# An antibody Fv against a STAS protein, swap by swap

The surface this antibody Fv covers is a patch of helices and loops that mixes hydrophobic, polar and charged side chains. It belongs to the sulfate transporter/antisigma-factor antagonist STAS from Spirochaetales. All structures and binding outcomes here come from computation, not measurement.

Target sequence: MTKQQQTSINDLTINLEWKGSLSIEHARGLHQDLLEAFTKHQTIYLDLSNVTDMDSSIIQLICAAIKEAPTQKKAFHLTGTLQTLLQTKLKRYGFIMKETSIAEELEKQWSMQNQGSL

Starting design: VH: EVQLQQSGPGLVKPSQTLSLTCAISGDSIDSGGHYWNWIRQSPSRGLEWLGRTFVFLPVMNDYAVSVKSRITINPDTSKNQFSLQLNSVTPEDTAVYYCARQGDFLGSDDDIFGFDVWGQGTMVTVSS VL: QAVVTQPASVSGSPGQSITISCTGTSSDIGEDMPVSWYQQHPGKAPKLIIYEDSKRPSGISYRFSGSKSGNTASLTISGLQAEDEANYYCSSIGFVVSFGGGTKVTVL

Backbone model:
């Protein structure tokens, strides 16, 4: 089981680091981590640098967090550099529309997609 | 065996809201393994994807740009159903409407990345 | 929305092989984008016959095969039979779903 980490930068800001191959088996725990982060902080960073793979449950969970932030008047940002294998999979299944190597560019593309919230 | 059963009226007046329901048997709408879609078909447009809902922890919807301002898809987990509402219809919305299950790309050998189960279709005519 | 192009019609005689093309841009039907194919007889719902370019669901005749090269996916029906007369649609799936315009297959 892939272990996720978090580092509180200060009382209002947290950095979540997700890693490994993330899928539906992880989604409940990651959902709870996001809900807790939104409850306790004003700014949430999610570092994707060490994520090797994800499925729709994880993609949609991240999209939900992106949409949740403005409704709570909080900040949520993807950080890090996407691994090549993850980029390839996201492009293959239509979740990247153009070349995307940094998570901030992924966030921009995904913020224009779907509707919903955490 | 998974089955999708559609219901809803076949005649809608212009400017009103088209409402259809898709009931799921043999699978759970919130299993997290599938998307639940609405697709319509007319002679002039062929098959046209309208949108979908993904129901696992958060509910997330994707809508086609052409209908995004008028469409709502609502899952109902307690009834194992999902609905289509299309507002402000015109005769151009006359079509056969289908619901369809879509597999995901989870990496299982049993995963089908496509529309593997379809409802029976509902002919909806928009006319005065 | 993505644009995916199919020929309007294709015909063949019983026993022949026919091929239907499905062409888009690299962002619609690229080497990496999986394509699915659907058969639809009059008055019936579409039926999935090929997914992920070339995979066949259980219960689909081996006479149906799919392939993809560059930005073009192809569906081949070998040993053409009368019941193959139908409309055929390709599709690509991502955040946005696109269908081709459909190809009517006529068995002569």
């Amino acid at each position: 089981m892939t272990k996720q980490q978090q580092t509180s930068i200060n009382d209002l800001t947290i950095n979540l680091e997700w890693k490994g191959s993330l899928s539906i088996e992880h989604a409940r725990g990651l959902h709870q981590d996001l809900l807790e982060a939104f409850t306790k902080h004003q700014t949430i960073y999610l570092d994707l640098s060490n994520v090797t793979d994800m499925d729709s449950s994880i993609i949609q969970l991240i999209c939900a967090a992106i949409k949740e932030a403005p409704t709570q008047k909080k900040a949520f940002h993807l950080t890090g550099t996407l691994q090549t294998l993850l980029q390839t999979k996201l492009k293959r299944y239509g979740f990247i529309m153009k070349e995307t190597s940094i998570a901030e560019e992924l966030e921009k593309q995904w913020s224009m997609q779907n509707q919903g919230s955490l | 065996e998974v089955q999708l059963q559609q219901s809803g009226p076949g005649l809608v007046k212009p400017s009103q809201t088209l409402s259809l329901t898709c009931a799921i048997s043999g699978d759970s709408i919130d299993s997290g393994g599938h998307y639940w879609n609405w697709i319509r078909q007319s002679p002039s447009r062929g098959l046209e994807w309208l949108g979908r809902t993904f129901v696992f922890l958060p509910v997330m919807n994707d809508y086609a740009v052409s209908v995004k301002s008028r469409i709502t898809i609502n899952p109902d987990t307690s009834k194992n159903q999902f609905s289509l509402q299309l507002n402000s219809v015109t005769p151009e919305d006359t079509a056969v409407y289908y619901c369809a299950r879509q597999g995901d790309f989870l990496g299982s050998d049993d995963d089908i990345f496509g529309f593997d189960v379809w409802g029976q279709g509902t002919m909806v005519t928009v006319s005065s | 929305q993505a644009v995916v192009t199919q020929p309007a019609s294709v015909s063949g005689s019983p026993g022949q092989s026919i091929t239907i093309s499905c062409t888009g841009t690299s962002s619609d039907i690229g080497e990496d984008m999986p394509v699915s194919w659907y058969q639809q007889h009059p008055g019936k719902a579409p039926k999935l016959i090929i997914y992920e370019d070339s995979k066949r669901p259980s219960g689909i005749s081996y006479r149906f095969s799919g392939s993809k090269s560059g930005n073009t996916a192809s569906l081949t029906i070998s040993g053409l039979q009368a019941e193959d007369e139908a409309n055929y649609y390709c599709s690509s799936i991502g955040f946005v779903v696109s269908f081709g315009g459909g190809t009517k297959v006529t068995v002569l």

Binder residues are marked HC (heavy chain) or LC (light chain), and unmarked residues are the target's. Numbering runs sequentially along each chain, without an antibody scheme. Each variant is built from, and compared with, the best design so far, called the reference.

1. This variant puts threonine in place of HC Val59, which grazes Gln115 to Ser117, and leucine in place of HC Phe105, which rests against Asp55, Ile59, Lys89, Tyr93 and Phe95. The swaps are predicted to enhance affinity, and both enter the reference. HC Thr59 hydrogen-bonds to the Ser117 backbone, while HC Leu105 keeps the old neighbours, adds Ser56 and bonds to Lys89 through its backbone. Either new hydrogen bond may help.

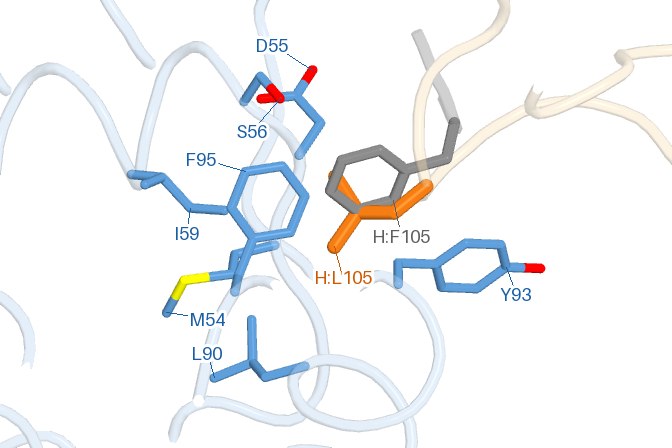
Leucine (orange) in place of HC Phe105 (gray), with target residues including Asp55, Ile59, Tyr93 and Phe95 in blue. These views use one predicted model apiece and draw its polar contacts as dashes; the text goes by what most predictions agree on, which may be fewer bonds.

2. Tryptophan goes in place of HC Phe54, which lies on Ser56 and Ser57, and leucine in place of HC Phe113, which touches Tyr93. This variant is predicted to bind far less tightly than the reference. Its placement on the target is too uncertain to read contacts from, so crowding by the larger ring is only a guess.

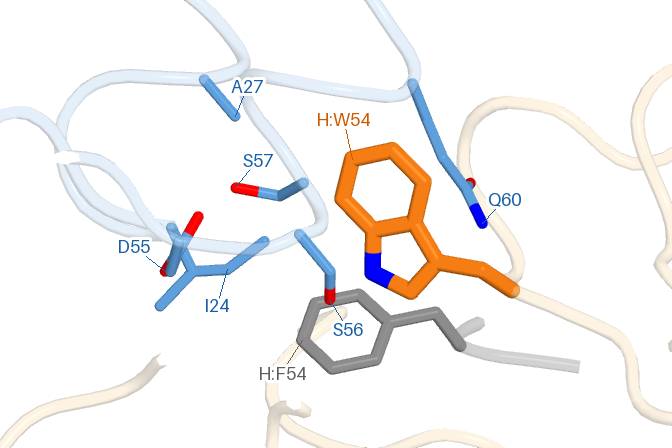
Tryptophan in place of HC Phe54, shown with Ser56, Ser57 and Gln60.

3. Here phenylalanine is in place of HC Asp104, which hydrogen-bonds to Ser56; tyrosine in place of HC Leu106, which covers Ser23 and Asp53 to Asp55; and serine in place of LC Asp28, which has no lasting contact. Affinity is estimated to be much lower than the reference's. HC Phe104 meets Ser56 and Ser57, HC Tyr106 turns to Lys89 and Tyr93, and LC Ser28 stays unengaged. A phenyl ring cannot replace aspartate's hydrogen bonds, probably part of the cost.

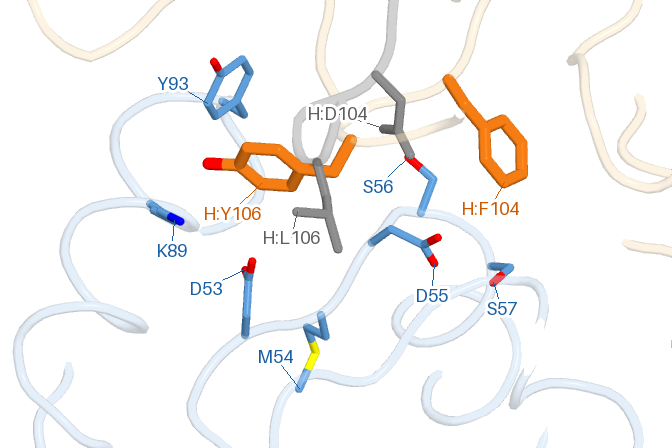
Tyrosine in place of HC Leu106 and phenylalanine in place of HC Asp104, with Ser56, Ser57, Lys89 and Tyr93.

4. Arginine goes in place of HC Gly32, which skims Ile24 and Asp55, and isoleucine in place of HC Leu57, which touches Gln60 and bonds to it through the backbone. The expected effect is much weaker binding. HC Ile57 shifts to Arg28 and His31, while HC Arg32 reaches Ile24 but sits near Arg28. Repulsion between the arginines and the lost Gln60 bond may both contribute.

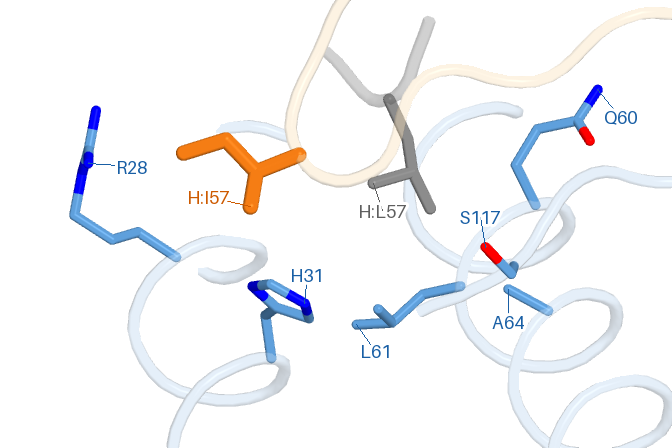
Isoleucine in place of HC Leu57, with Arg28, His31 and Gln60.

5. The single swap is leucine in place of LC Pro34, which leans on Tyr93. Modelling gives improved binding, and this becomes the reference. LC Leu34 contacts both Arg92 and Tyr93 and forms a backbone-to-backbone hydrogen bond with Arg92. Unlike proline, leucine has a backbone NH to donate, which may explain the gain, although heavy-chain contacts also shift.

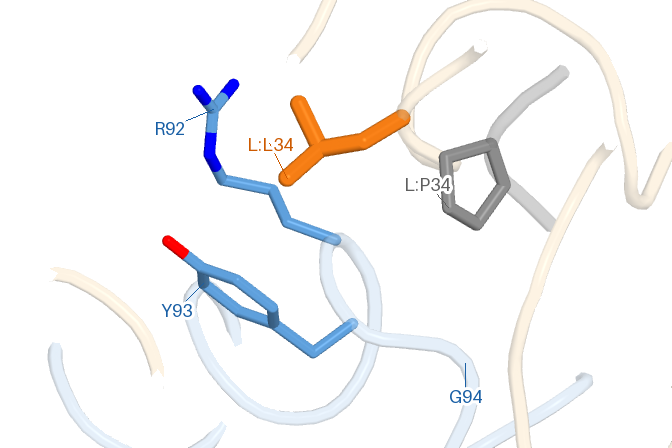
Leucine in place of LC Pro34, with Arg92, Tyr93 and Gly94.

6. Phenylalanine returns in place of HC Leu105, which in the current reference touches Ile24. The computed result is a large loss of binding. The ring settles among Asp55, Ser56, Lys89, Tyr93 and Phe95, while HC Leu57 loses Arg28 and HC Pro58 loses Ala64 and Ser117. The ring's own contacts do not explain the loss; accommodating it may unseat CDR-H2.

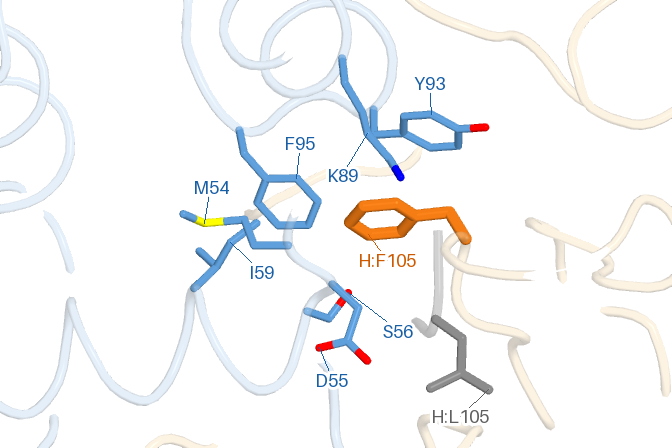
Phenylalanine in place of HC Leu105, with Asp55, Lys89, Tyr93 and Phe95.

7. This variant has leucine in place of HC Phe54, now against Ser57 and Gln60, and glutamine in place of LC Met33, which brushes Lys91, Arg92 and Gly94. The swaps are predicted to reduce affinity sharply. HC Leu54 keeps only Gln60, LC Gln33 meets Gly94, and HC Asn61 loses its backbone bond to Gln115. Together with variant 2, this suggests that phenylalanine fits HC position 54 closely, though neither variant isolates it.

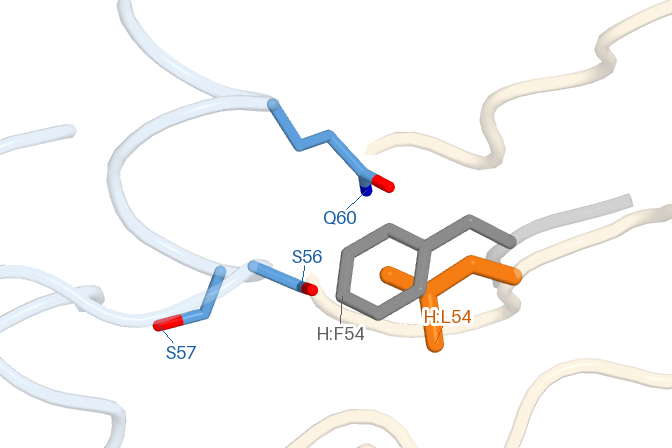
Leucine in place of HC Phe54, with Ser56, Ser57 and Gln60.

8. Leucine goes in place of HC Phe113, a partner of Tyr93, and glutamate in place of LC Asp32, which touches Lys91 near the like-charged Glu99. The variant is expected to bind far less tightly than the reference. HC Leu113 still reaches Tyr93, and LC Glu32 moves to Arg92. Lost aromatic packing against Tyr93 would fit both this result and variant 2, but accompanying swaps cloud each case.

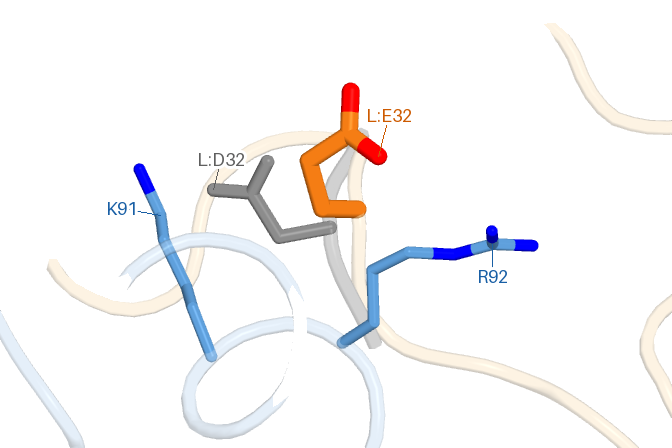
Glutamate in place of LC Asp32, with Lys91 and Arg92.

9. Valine is in place of HC Pro58, which contacts Ala64, Ser117 and Leu118; phenylalanine in place of HC Leu105, on Ile24; and tyrosine in place of LC Asp32, on Lys91. Affinity is estimated to be higher, and all three join the reference. HC Val58 touches Gln60, Ala64 and Leu118, HC Phe105 regains its starting contacts, and LC Tyr32 keeps Lys91 without placing a negative charge near Glu99. Because the phenylalanine swap alone fares badly in variant 6, one or both companions appear responsible, perhaps by relaxing CDR-H2 or relieving repulsion.

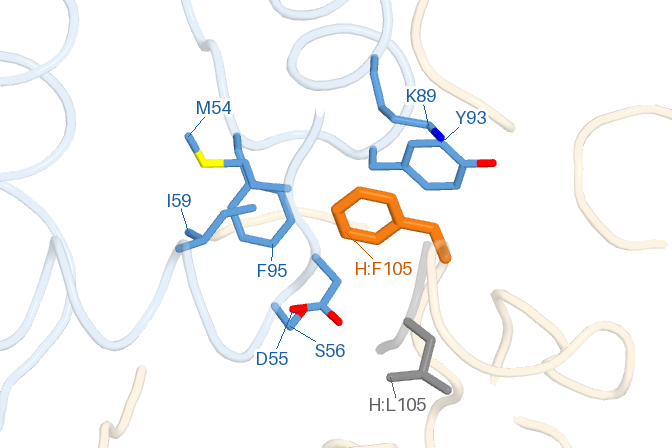
Phenylalanine in place of HC Leu105, with Asp55, Ile59, Lys89, Tyr93 and Phe95.

10. Tyrosine goes in place of HC Arg52, which just reaches Phe95, and glutamine in place of LC Ile93, which skirts Tyr93 and Gly94. The predicted effect is much weaker binding. Both remain peripheral, HC Tyr52 by Gln113 and LC Gln93 by the same neighbours as before, so direct contacts explain little. The originals may support nearby loops, since HC Tyr35 loses its Gln60 bond and HC Met60 loses Ala64 and Gly116.

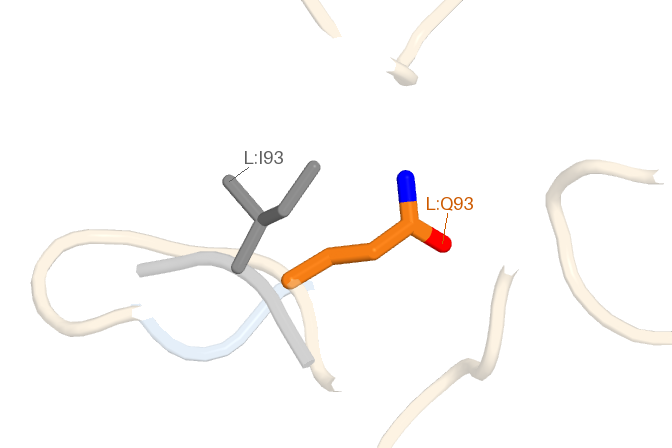
Glutamine in place of LC Ile93, with no target residue near enough to draw.

11. The swaps are glutamine in place of HC Phe56, which covers Ile24 and Ala27; lysine in place of HC Asn61, backbone-bonded to Gln115; and asparagine in place of HC Asp104, hydrogen-bonded to Ser56. Modelled binding is severely impaired. HC Gln56 keeps only Ile24, HC Lys61 retains the backbone bond, and HC Asn104 merely touches Ser56, which HC Tyr35 also releases. Lost hydrogen bonds and hydrophobic cover probably outweigh removing a negative charge beside Asp55.

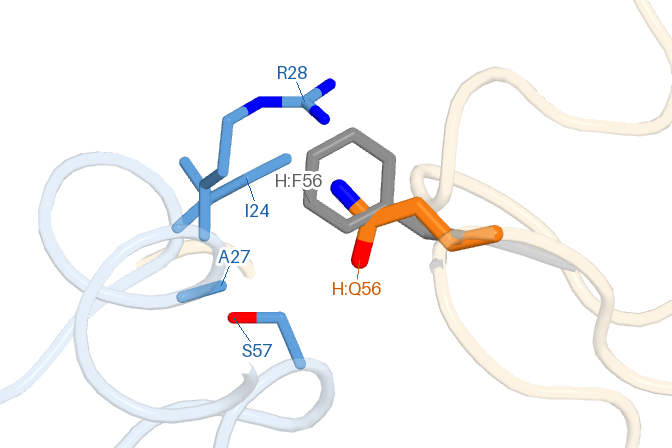
Glutamine in place of HC Phe56, with Ile24, Ala27, Arg28 and Ser57.

12. Tyrosine goes in place of LC Asp28, which grazes Glu99, and valine in place of LC Phe95, which nestles against the target's Cys63, Phe95, Trp110 and Gln113. The computed result is a loss of binding relative to the reference. LC Tyr28 picks up Met97, while LC Val95 keeps the backbone bond to Gly94 but gives up Cys63 and Trp110. Valine is probably too short to fill this hydrophobic site.

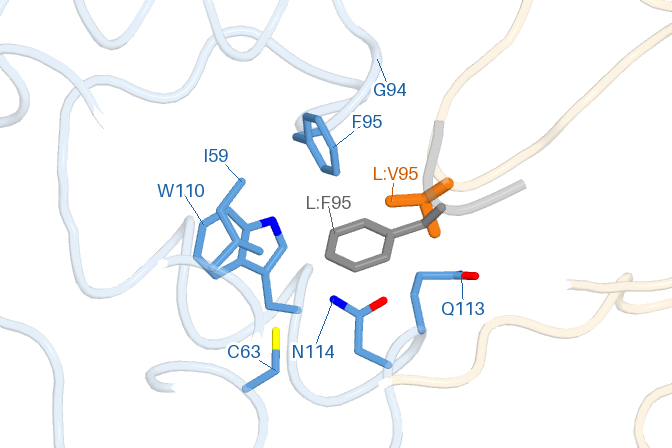
Valine in place of LC Phe95, with the target's Cys63, Gly94, Phe95 and Trp110.

13. This variant has asparagine in place of HC Tyr35, which hydrogen-bonds to Ser56 and Gln60, and serine in place of HC Thr59, now only brushing Gln115 to Ser117. The swaps are predicted to reduce affinity greatly. HC Ser59 sits much as threonine does, but HC Asn35 scarcely reaches Gln60. The likelier cause is that asparagine, though polar, lacks tyrosine's reach.

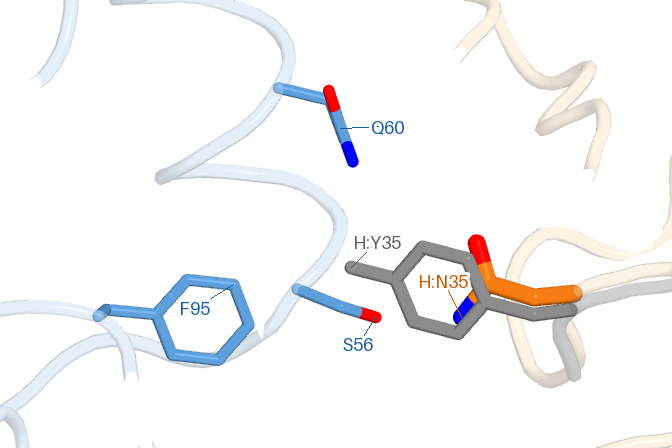
Asparagine in place of HC Tyr35, with Ser56, Gln60 and Phe95.

14. Proline returns in place of HC Val58, which touches Gln60, Ala64 and Leu118; aspartate in place of LC Tyr32, on Lys91; and proline in place of LC Leu34, backbone-bonded to Arg92. The variant is predicted to bind far less tightly than the reference. HC Pro58 meets Leu61 and Ala64. LC Pro34 still touches Arg92 and Tyr93 but loses the bond, although the LC Asp32 backbone forms one to Arg92. Only HC Thr59 now differs from the start, so that swap alone seems unable to account for the progress.

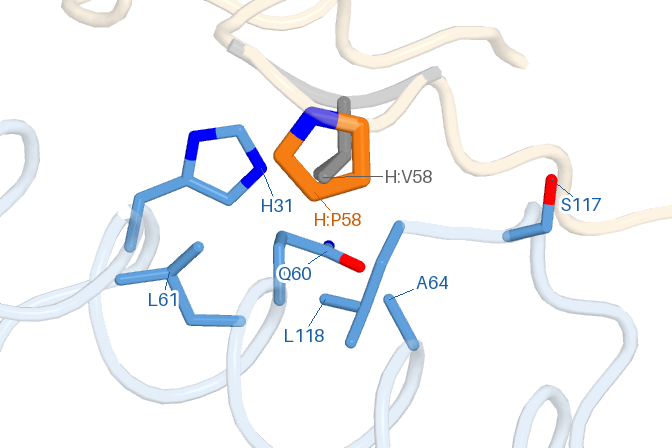
Proline in place of HC Val58, with Gln60, Leu61, Ala64 and Leu118.

15. Serine goes in place of HC Tyr35, the partner of Ser56 and Gln60; tryptophan in place of HC Arg52, at the edge of Phe95; and tyrosine in place of HC Leu106, on Asp55. Estimated affinity is far below the reference's. HC Trp52 reaches Asn114 and HC Tyr106 touches Ser23 and Asp55, but HC Ser35 holds no stable contact. As in variant 13, losing the tyrosine's hydrogen bonds is a plausible cause.

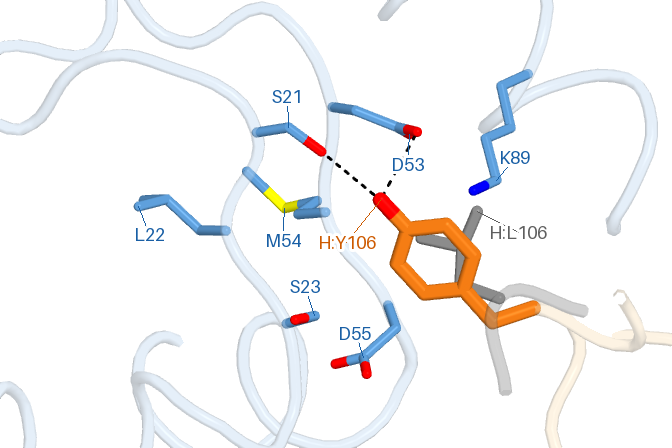
Tyrosine in place of HC Leu106, with Ser23, Asp53, Met54 and Asp55.

The best design is variant 9, predicted to bind far better than the start. It carries valine in place of HC Pro58, threonine in place of HC Val59, tyrosine in place of LC Asp32 and leucine in place of LC Pro34.

Final design: VH: EVQLQQSGPGLVKPSQTLSLTCAISGDSIDSGGHYWNWIRQSPSRGLEWLGRTFVFLVTMNDYAVSVKSRITINPDTSKNQFSLQLNSVTPEDTAVYYCARQGDFLGSDDDIFGFDVWGQGTMVTVSS VL: QAVVTQPASVSGSPGQSITISCTGTSSDIGEYMLVSWYQQHPGKAPKLIIYEDSKRPSGISYRFSGSKSGNTASLTISGLQAEDEANYYCSSIGFVVSFGGGTKVTVL

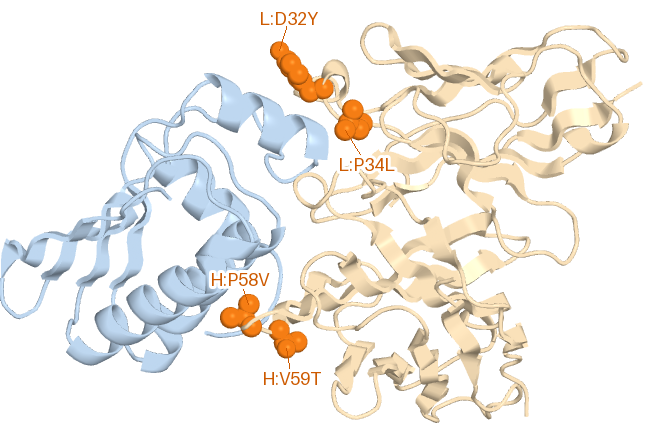
The final complex, with the target pale blue, the binder pale orange and side chains that differ from the start as orange spheres.

For this target, the predictions favor a hydrogen-bonding centre surrounded by hydrophobic packing. Ser56 and Gln60 want polar partners with suitable reach: HC Tyr35 serves both, and HC Asp104 serves Ser56. Aromatic rings suit HC positions 54 and 56, over Ser57 and Ile24 respectively, HC position 113 against Tyr93, and LC position 95 beside Trp110. LC position 34 does better with leucine, whose backbone can pair with Arg92, than with proline. HC position 105 takes a hydrophobic side chain, with phenylalanine favored in the company of HC Val58 and LC Tyr32.

The predictions argue against shortening HC Tyr35, replacing HC Asp104, resizing the rings at HC positions 54, 56 and 113 or LC position 95, or adding positive charge near Arg28. They also suggest care with peripheral residues such as HC Arg52 and LC Ile93. These cautions come from combined swaps, so each remains an inference.